# Minibinder mutations against a Lacticaseibacillus Holliday junction resolvase

The target is a Holliday junction resolvase from Lacticaseibacillus, possibly a single domain of it. Its site combines an exposed β-strand with a largely nonpolar helical face.

Target sequence: MTQYAQRAFTGEPLEGPIDFRLKIYRPIQKAGSKALKAKKVSGEILPTVKPDLDNVYKAVSDALTGIVYVDDNQVTDLLVIKRYSDNPRVEVEIKGLE

Starting minibinder, 87 residues: MKKLDYNAKYTGNTFKAEISGLEDLDDDEMTSYVVAAILEAVFEVLKMDEIAEIAREFIEEYEDGDEEFSEEALKELMKKIKKMLKQ

In silico complex, binder last:
Amino acid sequence: MTQYAQRAFTGEPLEGPIDFRLKIYRPIQKAGSKALKAKKVSGEILPTVKPDLDNVYKAVSDALTGIVYVDDNQVTDLLVIKRYSDNPRVEVEIKGLE
Amino acid sequence: MKKLDYNAKYTGNTFKAEISGLEDLDDDEMTSYVVAAILEAVFEVLKMDEIAEIAREFIEEYEDGDEEFSEEALKELMKKIKKMLKQ
């Protein structure tokens, strides 16, 4: 229920286990053939360029410590990925498992 | 003029956010925007509007050309927010 969800974030950090997901969708470069771009859209070709995923995760996770959760040792499930996309964006999901 | 945008919602025990408008940012700028946008969204969900506004002003100062994104600038933002959380 929406009311219970609001209470979970009523200014007190979550204390239980957390599933933390961070997905970085990089723009597709204009250079290259249509076939190359299609492979990037499909995920057949993956980005092996910056940003370094560990750096992005550390910046975000450090910023949320003491606000969303007490300590990053609460993160029991972690997914950090980067992909090419024709819709560049960053998605974050923080889920209390209790 | 490109504008940082996000869509955030809270469902049950899950916070989700999607942050867009990042196409022209280098990697360091992107990281700073992402952190600031997530903080704004989190504090809006927590109904801590005064703190959310600090994160928004950080983003707006960069968009207006009044400030540079840097690791040091982000640390100053975090210090300000954490100070307000202590009361």
């Amino acid at each position: 229920m929406t009311q219970y969800a609001q209470r979970a974030f009523t200014g007190e950090p979550l204390e239980g286990p957390i599933d933390f997901r961070l997905k970085i969708y990089r723009p597709i470069q204009k250079a290259g053939s249509k076939a190359l771009k299609a492979k990037k859209v499909s995920g057949e070709i993956l980005p092996t360029v910056k940003p370094d995923l560990d750096n992005v995760y550390k910046a975000v996770s450090d910023a949320l410590t003491g606000i969303v959760y007490v300590d990053d040792n609460q993160v029991t499930d972690l997914l950090v990925i980067k992909r090419y996309s024709d819709n560049p964006r960053v998605e974050v999901e923080i889920k209390g498992l209790e | 003029m490109k504008k940082l945008d996000y869509n955030a919602k809270y469902t049950g025990n899950t916070f989700k956010a999607e942050i867009s408008g990042l196409e022209d940012l280098d990697d360091d700028e992107m990281t700073s925007y992402v952190v600031a946008a997530i903080l704004e969204a989190v504090f809006e969900v927590l109904k801590m509007d005064e703190i959310a506004e600090i994160a928004r002003e950080f983003i707006e100062e960069y968009e207006d050309g009044d400030e540079e994104f840097s690791e040091e600038a982000l640390k100053e933002l975090m210090k300000k927010i954490k100070k307000m959380l202590k009361q």

The binder's second strand paired with the target's through backbone hydrogen bonds at V90, V92 and I94, while its first helix covered target A59, V60, A63, L64, I67 and V68. All structures and binding changes here are computational predictions, not experimental observations.

## 1. E18S

With E18S, the modelled complex stayed about as stable as before. The strand glutamate had rested against target R89, near the like-charged E91, whereas serine only grazed them. Any relief of repulsion may have been offset by lost contact. The starting design remained the running best.

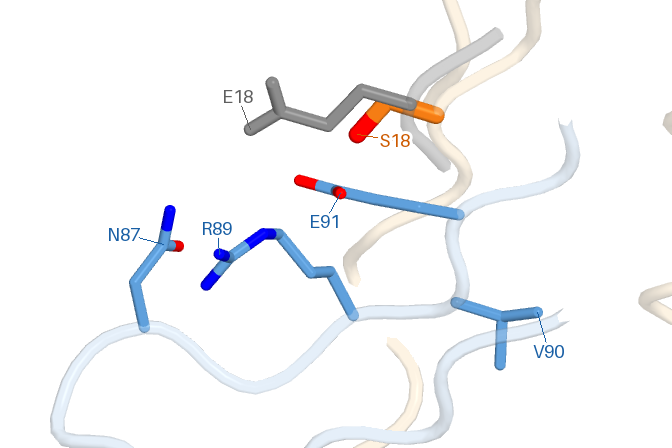
E18S near target R89, V90 and E91, with the old side chain gray, the new one orange and target residues blue. Only one of the repeated predictions is pictured each time, with dashes for its possible hydrogen bonds; the description keeps to bonds found in a majority of the models.

## 2. N13K/I38M/V42W

The N13K/I38M/V42W variant showed essentially unchanged predicted binding. In the loop, K13 kept the backbone pairing with target G96 and reached E98. On the first helix, M38 retained target L64 and V92 but lost V60, and tryptophan met target V68 as valine had. None was kept.

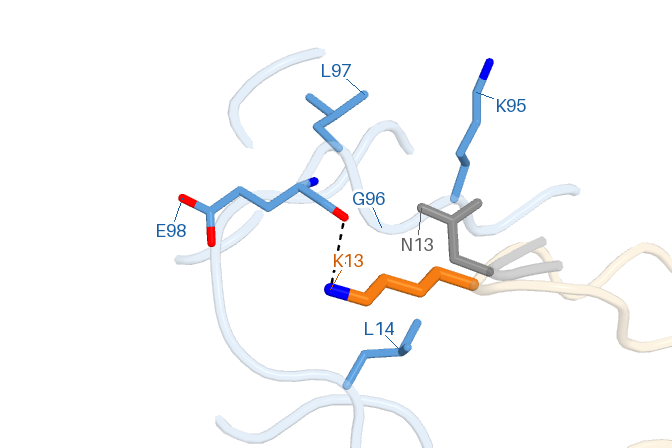
N13K near target K95, G96 and E98.

## 3. A17I

Applied to this binder, A17I was predicted to benefit binding. Alanine in the pairing strand had offered only a backbone hydrogen bond to target V92. Isoleucine preserved it and added side-chain contact with that valine, plausibly because a branched, nonpolar residue suits both the strand and its neighbor. This became the running best.

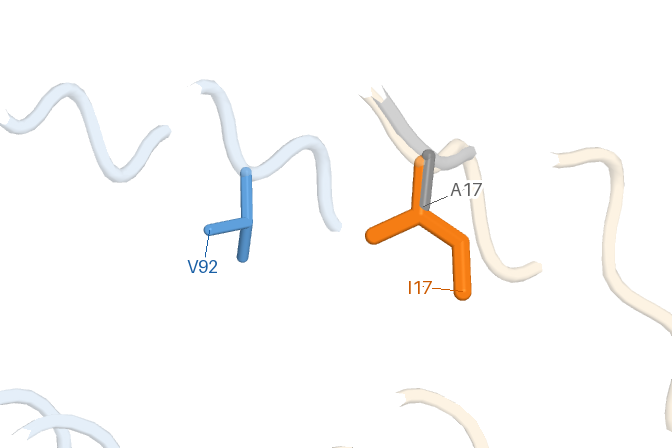
A17I beside target V92.

## 4. K16A

Relative to the running best, K16A seemed to leave predicted complex formation unaffected. The strand lysine had lain against target E93, which alanine scarcely reached, suggesting that this contact contributed little. K16 stayed.

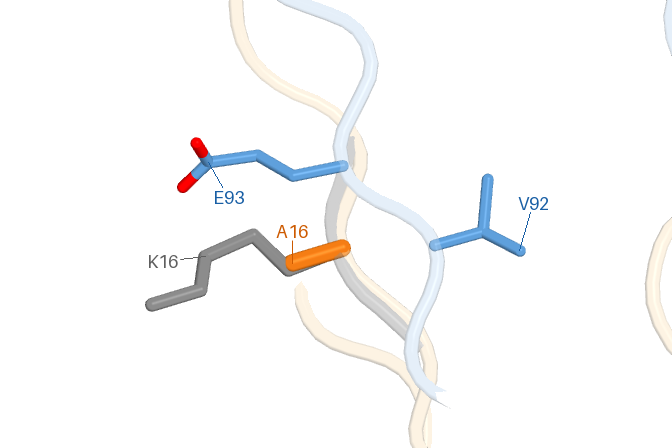
K16A near target V92 and E93.

## 5. E18N

Predicted binding after E18N was, tentatively, unchanged. Like serine, asparagine removed the negative charge near target E91 but only brushed R89 through E91. Neither neutral replacement offered an advantage, and E18 was retained.

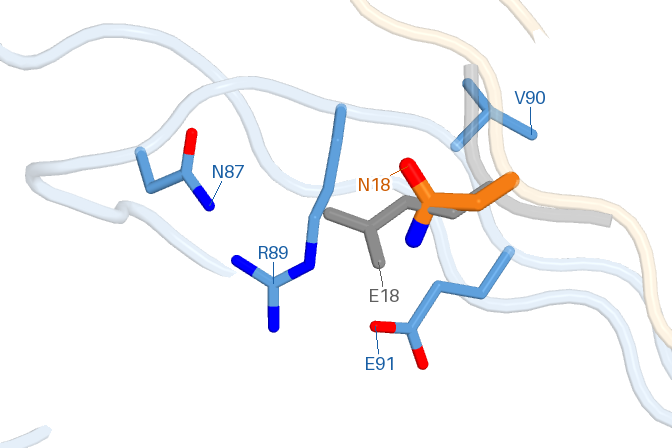
E18N near target R89, V90 and E91.

## 6. E23A

There was reason to expect that E23A made binding neither stronger nor weaker. The loop glutamate had leaned on target P88, while alanine made only glancing contact with target P27. This contact appeared dispensable, and the running best stood.

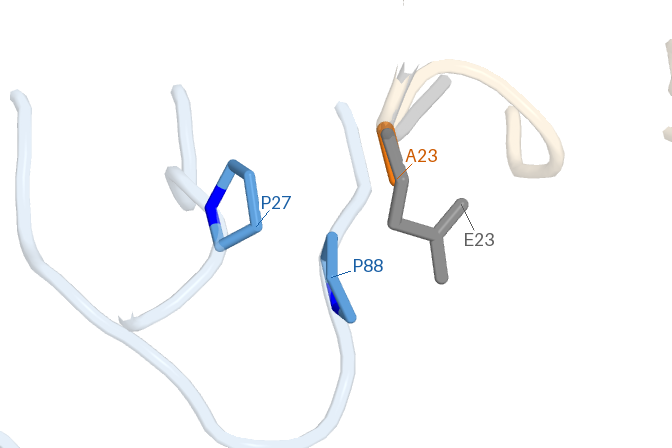
E23A near target P27 and P88.

## 7. L22V/F43L/E67I

With L22V/F43L/E67I, the computed complex held about as well as before. The shorter V22 in the loop kept target R89 but lost V90, and L43 on the first helix nearly lost target I67. Binder position 67 had no lasting target contact in either form. The trimming seemed tolerated but was not adopted.

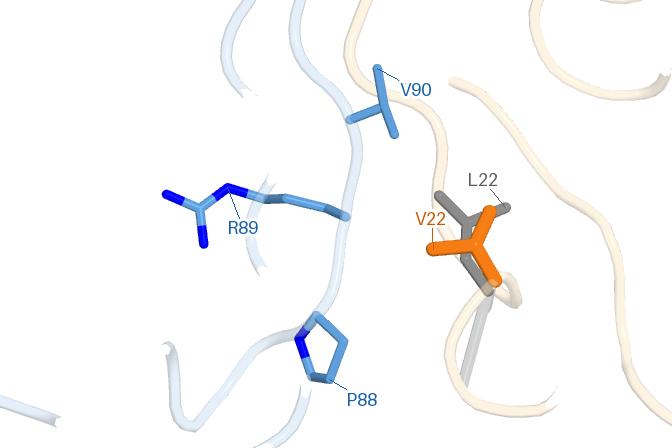
L22V near target P88, R89 and V90.

## 8. F15K

The F15K variant showed reduced predicted binding and was dropped. Lysine kept the strand's backbone bond to target I94 and touched target V68, but binder I17 lost its side-chain contact with V92. Replacing an aromatic ring with a charge among nonpolar residues was probably costly.

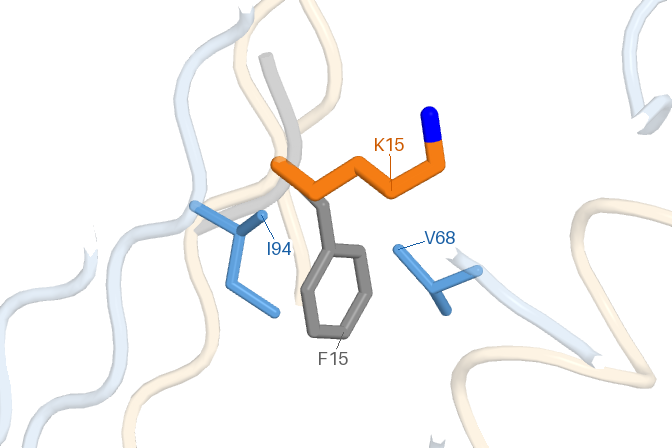
F15K beside target V68 and I94.

## 9. K16R

In this binder, K16R was predicted to be neutral for binding. Arginine kept the contact with target E93 and added a salt bridge, perhaps of little value because water competes for surface charges. Alanine, lysine and arginine thus fared alike, and lysine stayed.

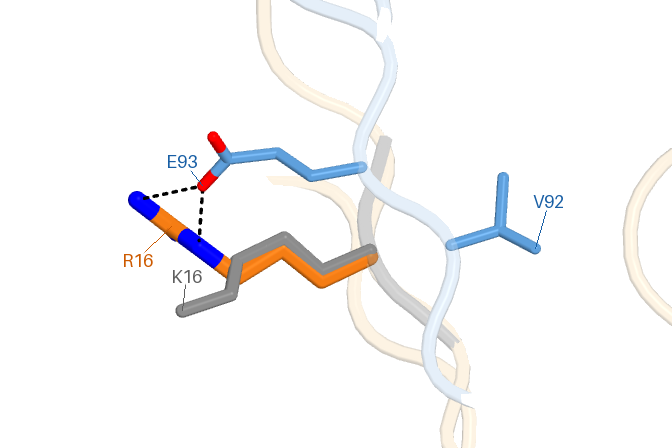
K16R near target V92 and E93.

## 10. G21E

Compared with the running best, G21E seemed to favor complex formation in the model and was carried forward. The loop glycine had made no stable contact, and glutamate merely skimmed target P88. Binder F15 gained target V68 and L22 gained P88, while the I17 side chain lost V92 and other contacts lapsed at N13 and D27. These changes did not clearly explain the gain, though replacing glycine may have steadied the loop.

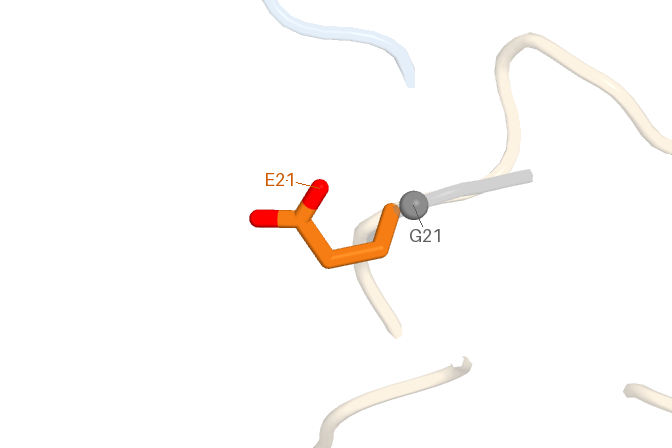
G21E, with no target residue close enough to be drawn.

## 11. I19A

Predicted binding after I19A fell sharply, and the mutation was discarded. The strand's backbone bond to target V90 survived, but the binder shifted, with T14 losing target K95, E23 losing P88 and V35 losing V60. Alanine may have been too small to support the packing that positions strand and helix together.

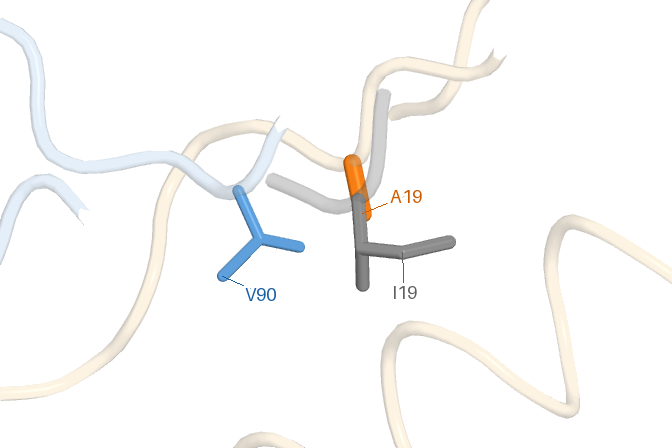
I19A beside target V90.

## 12. F15Y/I19V/S20E

There was reason to expect that F15Y/I19V/S20E weakened binding, so it was not kept. Within the strand, Y15 retained target V68 and I94, V19 still paired with V90, and E20 stayed as marginal as serine. Binder E18 gained a salt bridge to target R89, but the binder moved, and its first helix lost contacts with V90 and V60. That may have outweighed the gain.

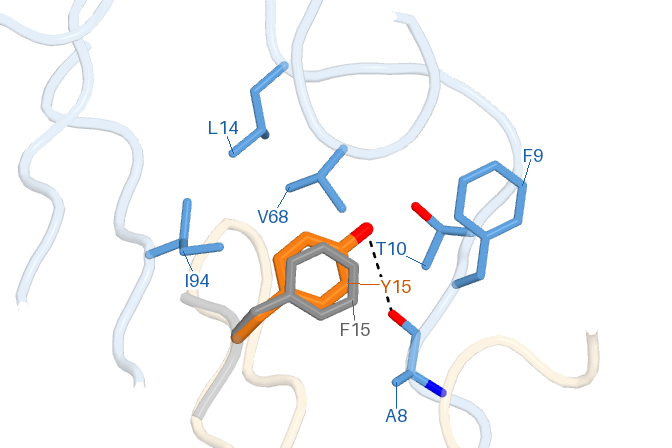
F15Y near target F9, L14, V68 and I94.

## 13. E18T/I19V/S20E

Owing to E18T/I19V/S20E, the modelled complex weakened, and the running best stood. T18 lay against target R89 and E91 without glutamate's charge, V19 kept its bond to V90, and E20 settled against R89. The contacts did not explain the decline. I19V/S20E had now appeared in two weaker variants, without either mutation being isolated.

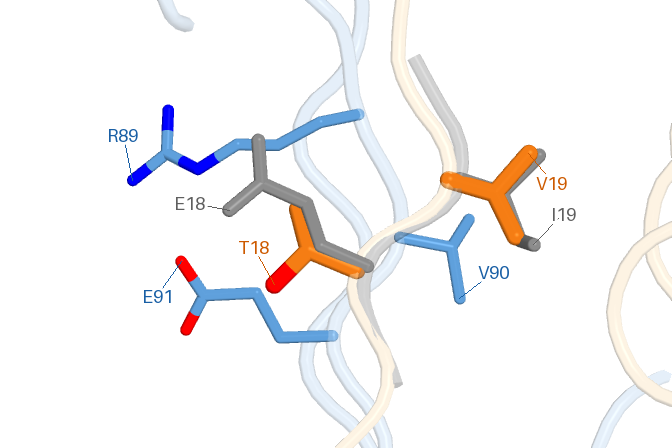
E18T and I19V near target R89, V90 and E91.

## 14. F15Y/V35I/M48F

The F15Y/V35I/M48F variant showed lower predicted binding and was set aside. Y15 preserved phenylalanine's contacts, I35 on the first helix still met target A59 and V60, and F48 gave its loop a new contact with target R7. However, binder T14, L22 and L39 lost target E93, P88 and A63, respectively. The larger side chains may together have disturbed the fit.

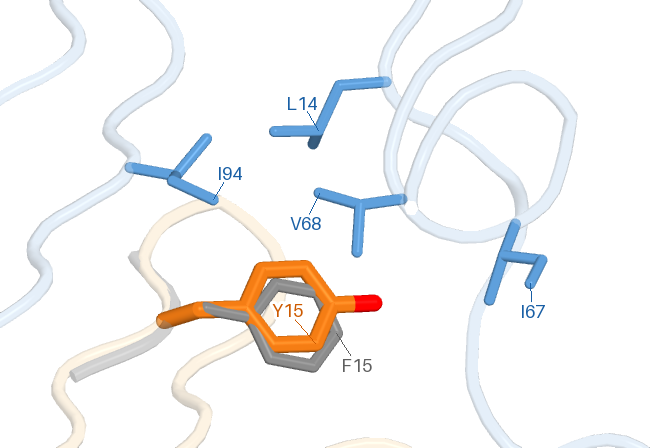
F15Y near target L14, I67, V68 and I94.

## 15. F15Y

Applied alone, F15Y was predicted to be detrimental to binding, and phenylalanine stayed. Tyrosine maintained the contact with target V68 and the backbone bond to I94, while binder T14 lost target E93 and a few contacts formed elsewhere. The added hydroxyl may have been awkward among nonpolar neighbors in this background, although the contacts showed no clear cause.

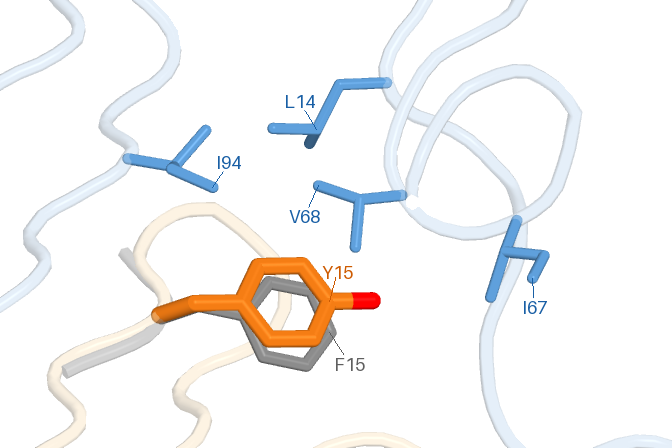
F15Y beside target L14, I67, V68 and I94.

## 16. F15Y/I19V/E61Y

Relative to the running best, F15Y/I19V/E61Y seemed to favor predicted complex formation, and all three were kept. Y15 and V19 preserved their predecessors' contacts, while position 61, on the second helix, had no persistent target contact before or after. Binder N13 regained a hydrogen bond to target G96 and D27 regained K50, but both had also happened with F15Y alone. Adding I19V/E61Y therefore reversed the outcome, possibly through packing within the binder, though their contributions could not be separated.

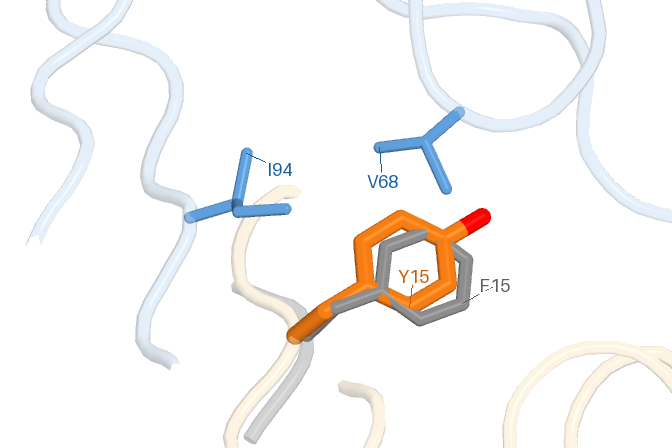
F15Y beside target V68 and I94.

## The best design

The best design carried F15Y/A17I/I19V/G21E/E61Y. It was predicted to bind far better than the start, with a confidently modelled interface.

Final sequence: MKKLDYNAKYTGNTYKIEVSELEDLDDDEMTSYVVAAILEAVFEVLKMDEIAEIAREFIEYYEDGDEEFSEEALKELMKKIKKMLKQ

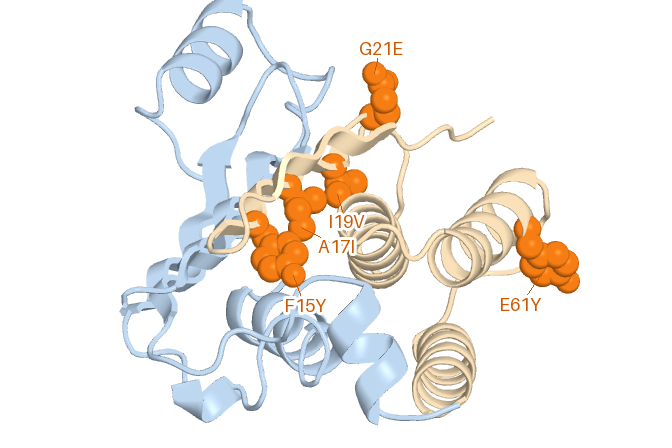
The final complex, with the target pale blue, the binder pale orange and side chains differing from the start as orange spheres.

## What this target wants

The predictions favored a strand whose positions 15, 17 and 19 paired with target I94, V92 and V90, using an aromatic residue at 15, isoleucine at 17 and a branched nonpolar residue at 19. They disfavored lysine at 15 and especially alanine at 19, even with backbone pairing intact. Tyrosine at 15 and valine at 19 appeared in an improved design only together with E61Y, so they are best treated as a set.

Binder V34, V35, I38, L39, V42 and F43 supplied the nonpolar helical surface over target V90, A59, V60, A63, L64, V68 and I67, supported by binder M78 and L85. Variants with extra bulk on that helix brought no predicted gain.

At the edges, the models preferred glutamate to glycine at binder position 21, while single changes at 16, 18 and 23 mattered little. Overall, they favored preserving the joint fit of strand and helix over adding salt bridges.